# An antibody against the OCT domain of Obg

The target is the OCT domain of the GTPase Obg from Fervidobacterium nodosum. Its site is a helical surface beside a loop and strand, mixing charged and nonpolar side chains.

Target sequence: LVLPDRVDIKILKNDKGEFIVESEYIKSYLEKYKMEAKFMLEDVLDILQKNGLDEKLKKAGAKDGDTVWVEGVDFIFKE

Starting antibody Fv: VH: QVQLVQSGAEVKKPGASVKVSCKASGYTFTDSLINWVRQAPRQGLEWMGMIDADTGNARYAQKFKDRVTMTRDTSTSTVYMELSSLRSEDTAVYYCARDGIFQVFGPLDYWGQGTLVTVSS VL: DIVMTQTPLSLSVTPGQPASISCRSSESLLRRYGFNYLYWYLHKPGQPPQLLIYLASKRASGVPDRFSGSGSGTDFTLKISRVEAEDVGVYYCMQARQYPDTFGGGTKVEIK

All structures and outcomes here are computed predictions, untested by experiment. Binder residues are marked HC (heavy chain) or LC (light chain), unmarked residues belong to the target, and numbering runs sequentially along each chain.

## The light-chain loops and HC CDR3

Round 1 makes LC Y33V, replacing a tyrosine that lies against the target's Glu42, Leu45 and Asp46 and hydrogen-bonds to Asp46. With this edit, the binder ends up binding worse in the prediction. Valine touches Leu41, Glu42 and Leu45 but no longer reaches Asp46, which may explain the loss. The starting design remains the current lead.

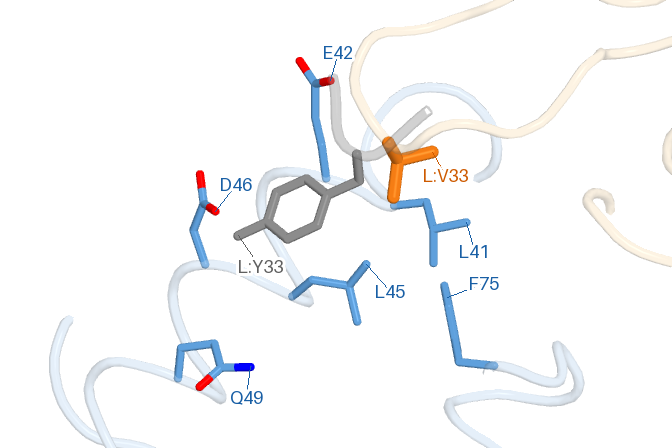
LC Y33V near Glu42, Leu45 and Asp46, with the old side chain gray, the new one orange and target residues blue. Here and below, any dashes link polar atoms that lie close in one sampled model; the text follows the consensus of the predictions, so the two can differ.

Round 2 pairs HC V104P/LC R31D. The valine rests on Ala37, the arginine on Phe39 and Glu42. When both edits are applied, binding is expected to strengthen greatly, and this becomes the current lead. Proline only grazes Glu71, and aspartate sits close to the like-charged Glu42, so the contacts do not explain the gain. Proline may steady its loop, but neither edit is tested alone.

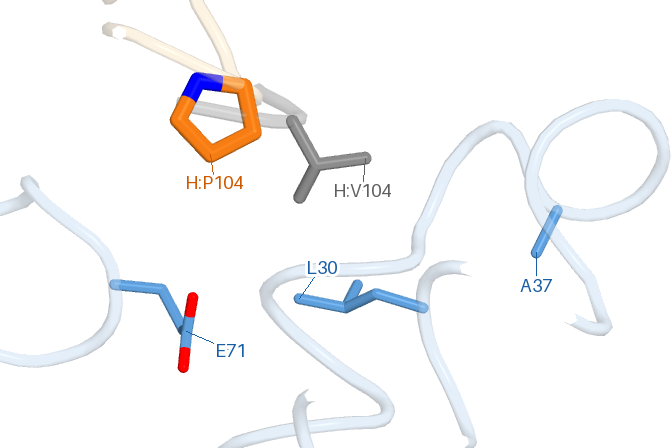
HC V104P with the target's Leu30, Ala37 and Glu71.

Round 3 makes LC D101L, at an aspartate that forms a salt bridge with Lys38. The edit probably leaves the modelled binder holding the target more tightly, and it is kept. Leucine settles against Phe39, suggesting that covering this aromatic ring is worth more here than the charge pair.

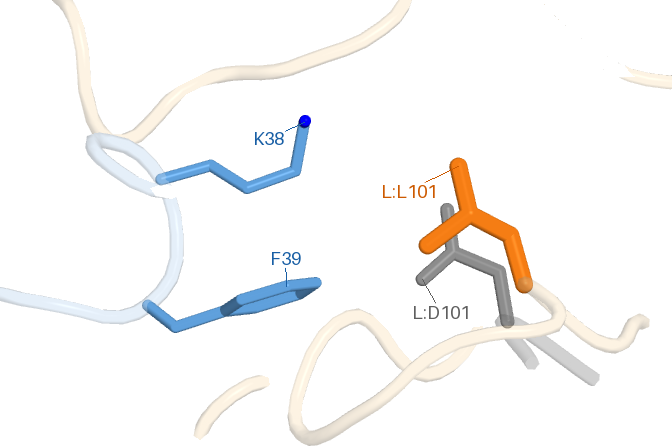
LC D101L beside Lys38 and Phe39.

Round 4 combines HC Q103T/LC R32K/LC Y99F. The glutamine hydrogen-bonds to the Gly72 backbone, and the arginine pairs with Glu42 and Asp46. The tyrosine touches Phe39 and hydrogen-bonds to Lys38 and the Met35 backbone. It would seem that these edits leave predicted affinity slightly higher, and all three join the current lead. Threonine bonds to the Glu71 backbone, lysine keeps the Asp46 salt bridge, and phenylalanine stays on Phe39. The tyrosine hydroxyl appears dispensable, though no single edit can take the credit.

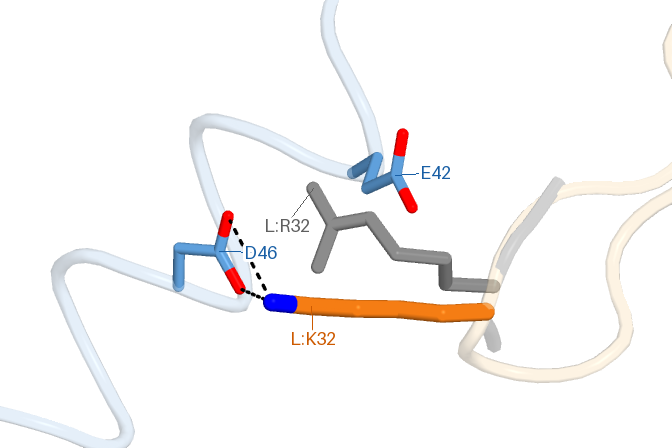
LC R32K beside Glu42 and Asp46.

## Around Phe39 and Leu45

Round 5 tries HC D31V/HC P107W/LC Q98W. The proline leans on Lys38, while the aspartate and glutamine only brush Lys34 and Phe39, respectively. Applied to the current lead, the set is predicted to be highly detrimental to binding. HC Trp107 engages Lys38 and Phe39, HC Val31 makes a backbone hydrogen bond with Lys34, and LC Trp98 finds no steady partner. HC Thr103 loses Glu71 and Gly72, so added bulk may displace HC CDR3.

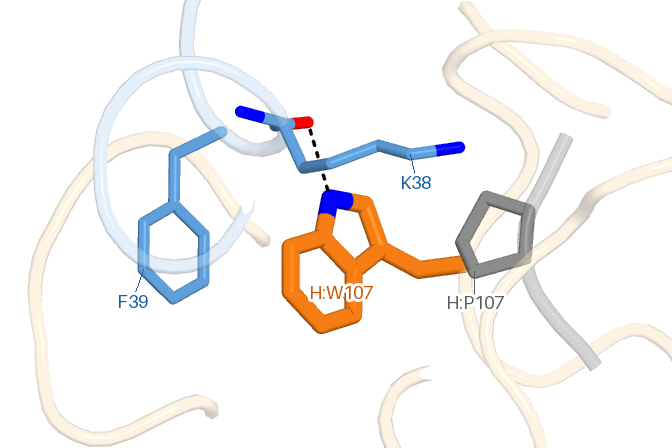
HC P107W with Lys38 and Phe39.

Round 6 introduces HC T30Q/LC F35L/LC A96V. The threonine makes a backbone hydrogen bond with Lys34, the phenylalanine covers Leu41, Leu45, Val73 and Phe75, and the alanine meets Phe39. Evaluated for binding, the set receives a strongly unfavorable prediction. Valine keeps Phe39, but glutamine scarcely reaches Lys34 and leucine gives up Leu45. Poorer filling of the patch between helix and strand is one plausible cause.

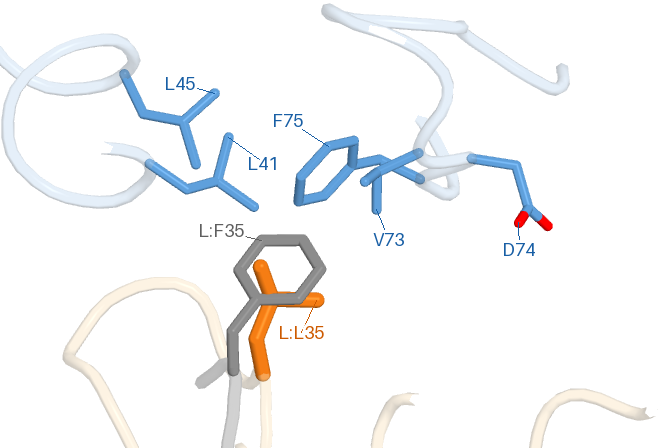
LC F35L among Leu41, Leu45, Val73 and Phe75.

Round 7 makes LC K32R/Y33K/A60F. The lysine touches Glu42 and pairs with Asp46, while the alanine has no steady contact. The tyrosine spans Glu42, Leu45, Asp46 and Gln49, hydrogen-bonding to both the side chain and backbone of Asp46. As for this combination, the binder ends up with far worse computed binding. LC Arg32 forms salt bridges with Glu42, Asp43 and Asp46, LC Lys33 pairs with Asp46, and LC Phe60 stays clear of the target. Extra charge pairs apparently do not ensure a better fit.

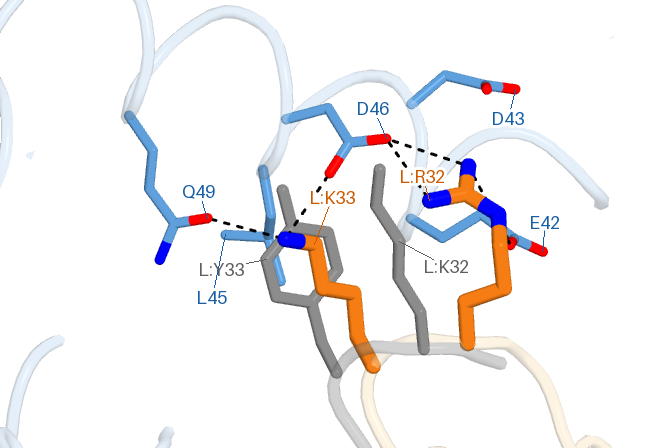
LC K32R/Y33K facing Glu42, Asp43, Leu45 and Asp46.

Round 8 tests HC G100N/LC Y33K, changing the same tyrosine along with a glycine that lacks any steady target contact. When the pair is applied, predicted binding weakens. Asparagine finds no partner, while lysine pairs with Asp46 and hydrogen-bonds to Gln49. Losing the ring and its bond to the Asp46 backbone may be responsible.

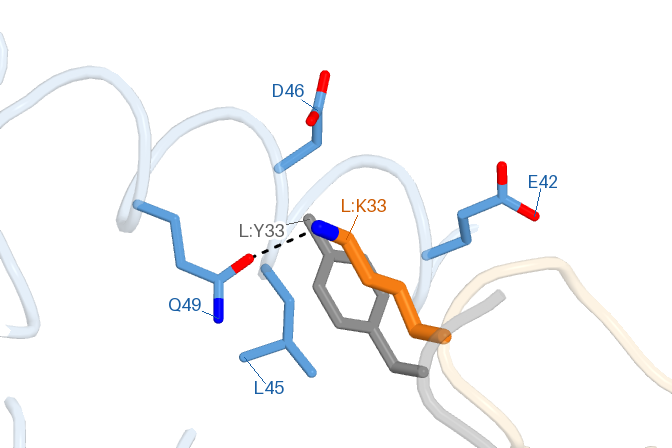
LC Y33K with Glu42, Leu45, Asp46 and Gln49.

## From Met35 to Glu42

Round 9 makes HC A58T, at an alanine that just skims Met35. The edit probably leaves the modelled binder holding the target less tightly. Threonine is equally peripheral, but nearby binder residues shift toward Met35, while contacts with Lys34 and the salt bridge from HC Asp99 to Lys38 are lost. The effect may therefore be indirect.

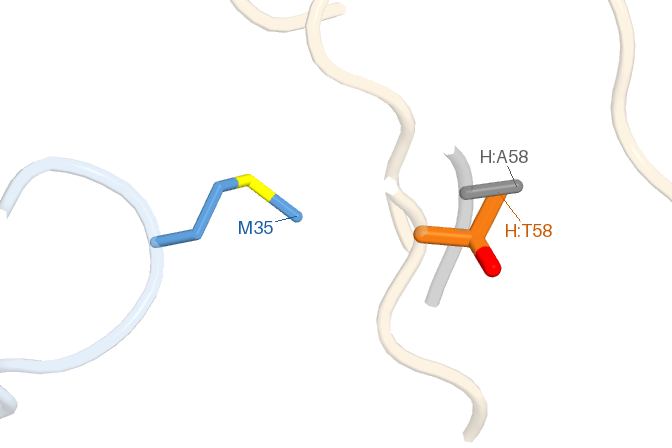
HC A58T next to Met35.

Round 10 combines HC L33D/LC D31Y/LC Y37K. The leucine lies on Lys34 and Met35, and the aspartate on Glu42. The tyrosine touches Phe39 and Leu41 and bonds to the Glu42 backbone. It would seem that these edits leave predicted affinity far lower. No reliable bound arrangement emerges, so new contacts cannot be assigned. Placing charges against nonpolar surfaces is a possible cause.

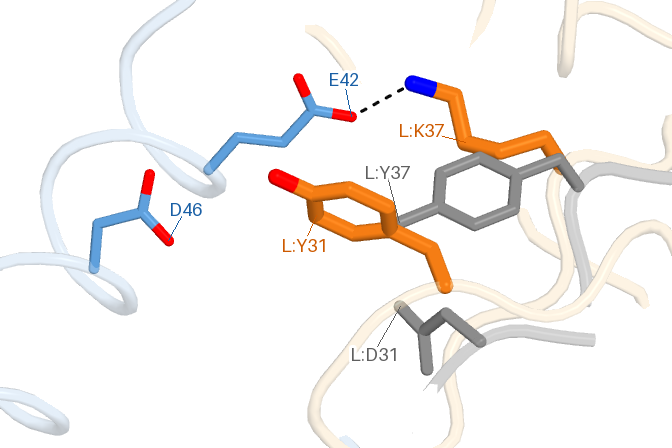
LC D31Y/Y37K near Glu42 and Asp46, with the old binder overlaid on the new pose.

Round 11 tries LC D31G/K32R. Both original residues touch Glu42, and the lysine also pairs with Asp46. Applied to this binder, the pair is predicted to harm binding severely. Glycine hardly meets Glu42, although arginine adds salt bridges to Glu42 and Asp43. Glycine may loosen the loop, but its effect cannot be separated from that of arginine.

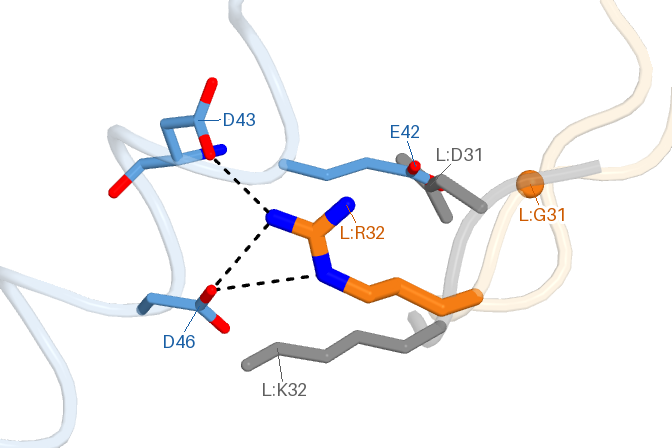
LC D31G/K32R beside Glu42, Asp43 and Asp46.

## The heavy-chain side of the site

Round 12 makes HC T30D, at the threonine that forms a backbone hydrogen bond with Lys34. The edit is evaluated for binding, and the computed verdict is about neutral. Aspartate preserves the bond, which presumably depends little on threonine's own side chain. The current lead is unchanged.

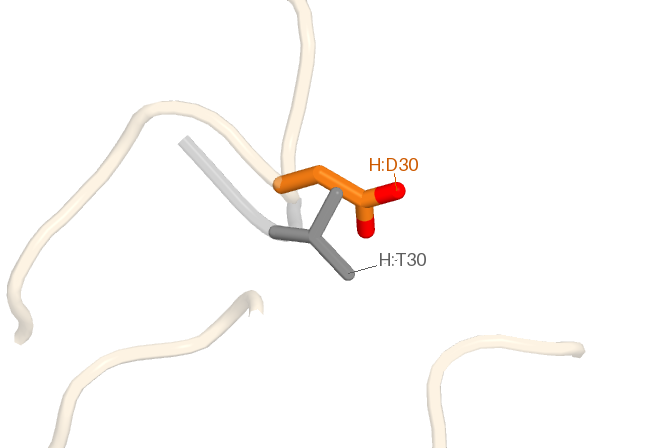
HC T30D, with no target residue near enough to be drawn.

Round 13 pairs HC A58Q/F105W. The alanine grazes Met35, and the phenylalanine nestles among Lys38, Met40, Leu41 and Val73. As for these edits, the binder is expected to bind about as well as before, and neither is kept. Glutamine remains peripheral. Tryptophan retains the old contacts and adds Leu30 and a bond to the Glu71 backbone, but LC Phe35 and LC Leu55 lose Val73, perhaps cancelling any benefit.

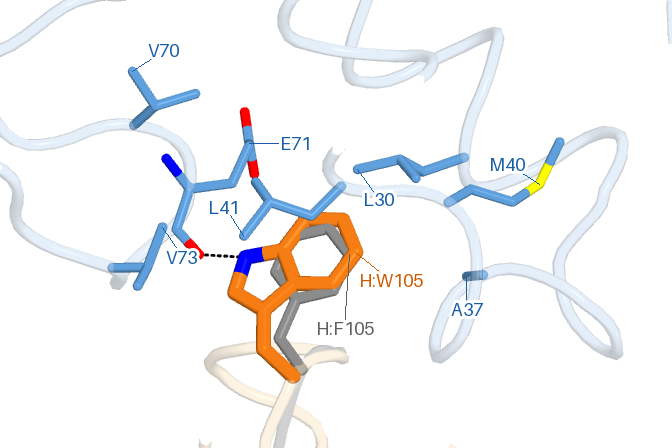
HC F105W among Leu30, Met40, Leu41, Glu71 and Val73.

## The helix from Lys38 to Gln49

Round 14 introduces HC R59Y/LC R97V/LC L101Q. HC Arg59 brushes Met35 and Glu36, LC Arg97 pairs with Glu42, and the leucine rests on Lys38 and Phe39. When the set is applied, modelled binding weakens sharply. Tyrosine only skims Met35, valine trades the salt bridge for contact with Phe39, and glutamine leaves Phe39. Either light-chain change could plausibly account for much of the loss.

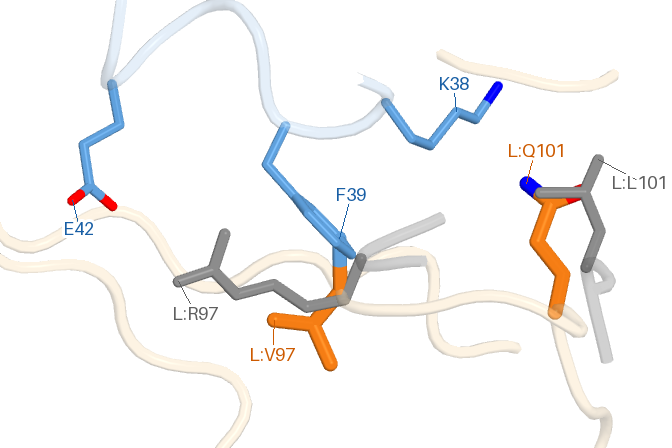
LC R97V/L101Q with Lys38, Phe39 and Glu42.

Round 15 makes LC K32R/Y33K, at the lysine paired with Asp46 and the tyrosine lying along the helix from Glu42 to Gln49. Probably, these edits leave the binder attached far less tightly, as modelled. Both new residues pair with Asp46, and arginine also pairs with Glu42. The resemblance to round 7 suggests that LC A60F is not needed to explain that decline.

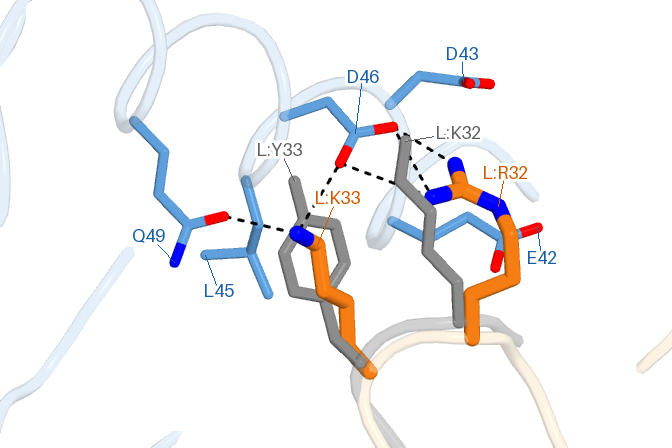
LC K32R/Y33K alongside Glu42, Asp43, Asp46 and Gln49.

Round 16 isolates LC Y33K, replacing the tyrosine that covers Leu45 and hydrogen-bonds to Asp46. It would seem that this edit leaves computed affinity much lower. Lysine again pairs with Asp46 and bonds to Gln49, but the bond to the Asp46 backbone disappears. Together with the valine of round 1, this suggests that the position needs tyrosine's combination of a broad ring and a far-reaching hydroxyl.

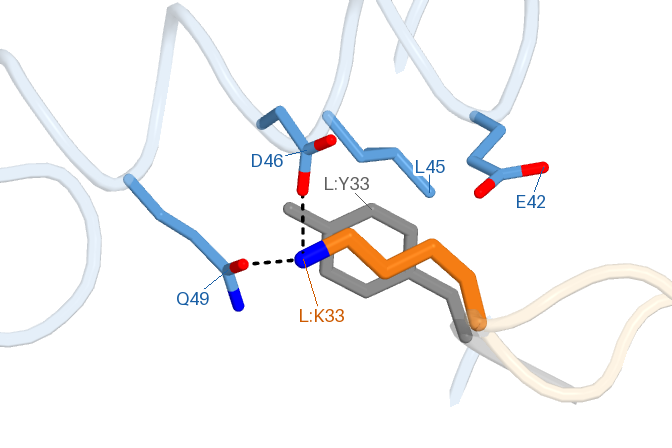
LC Y33K against Glu42, Leu45, Asp46 and Gln49.

## The whole interface

The best design is the lead from round 4, carrying HC Q103T/V104P and LC R31D/R32K/Y99F/D101L. It is predicted to bind far better than the starting antibody, with a confidently modelled interface.

Final sequence: VH: QVQLVQSGAEVKKPGASVKVSCKASGYTFTDSLINWVRQAPRQGLEWMGMIDADTGNARYAQKFKDRVTMTRDTSTSTVYMELSSLRSEDTAVYYCARDGIFTPFGPLDYWGQGTLVTVSS VL: DIVMTQTPLSLSVTPGQPASISCRSSESLLDKYGFNYLYWYLHKPGQPPQLLIYLASKRASGVPDRFSGSGSGTDFTLKISRVEAEDVGVYYCMQARQFPLTFGGGTKVEIK

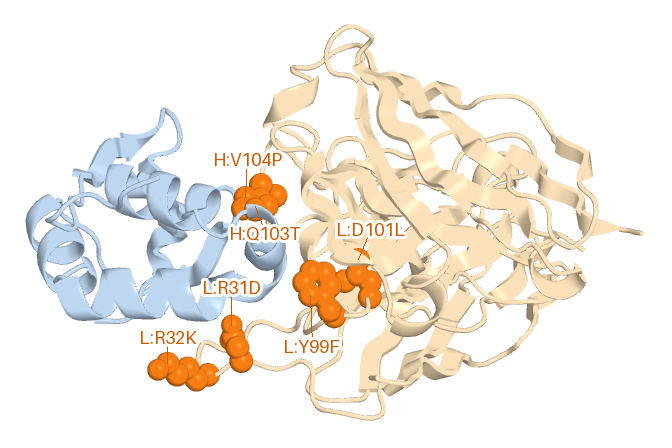
The final complex, with the target pale blue, the binder pale orange and side chains that differ from the start as orange spheres.

The predictions favor a binder that covers the target's nonpolar surface with aromatic and aliphatic side chains. The clearest single-edit evidence supports LC Tyr33 against Leu45 and Asp46, and LC Leu101 against Phe39. LC Tyr37 and LC Phe99 also surround Phe39, while LC Phe35 and HC Phe105 span Leu41 and Val73. These positions are tested only in combinations, where tryptophan seems acceptable at HC position 105.

Polar contacts frame this core: HC Asp52 with Lys34, HC Asp99 with Lys38, LC Arg97 with Glu42, LC Lys32 with Asp46, LC Lys58 with Asp74, and HC Thr103 with the Glu71 backbone. HC Pro104 and LC Asp31 are best kept together, since the largest predicted gain comes with that pair. HC position 30 accepts threonine or aspartate.

The predictions disfavor lysine or valine at LC position 33 and threonine at HC position 58. They also disfavor combinations that shrink LC Phe35, enlarge HC Pro107 or put polar side chains on nonpolar contacts. Although the helix around Asp46 is acidic, it appears to prefer a fitted, hydrogen-bonding ring to another positive charge.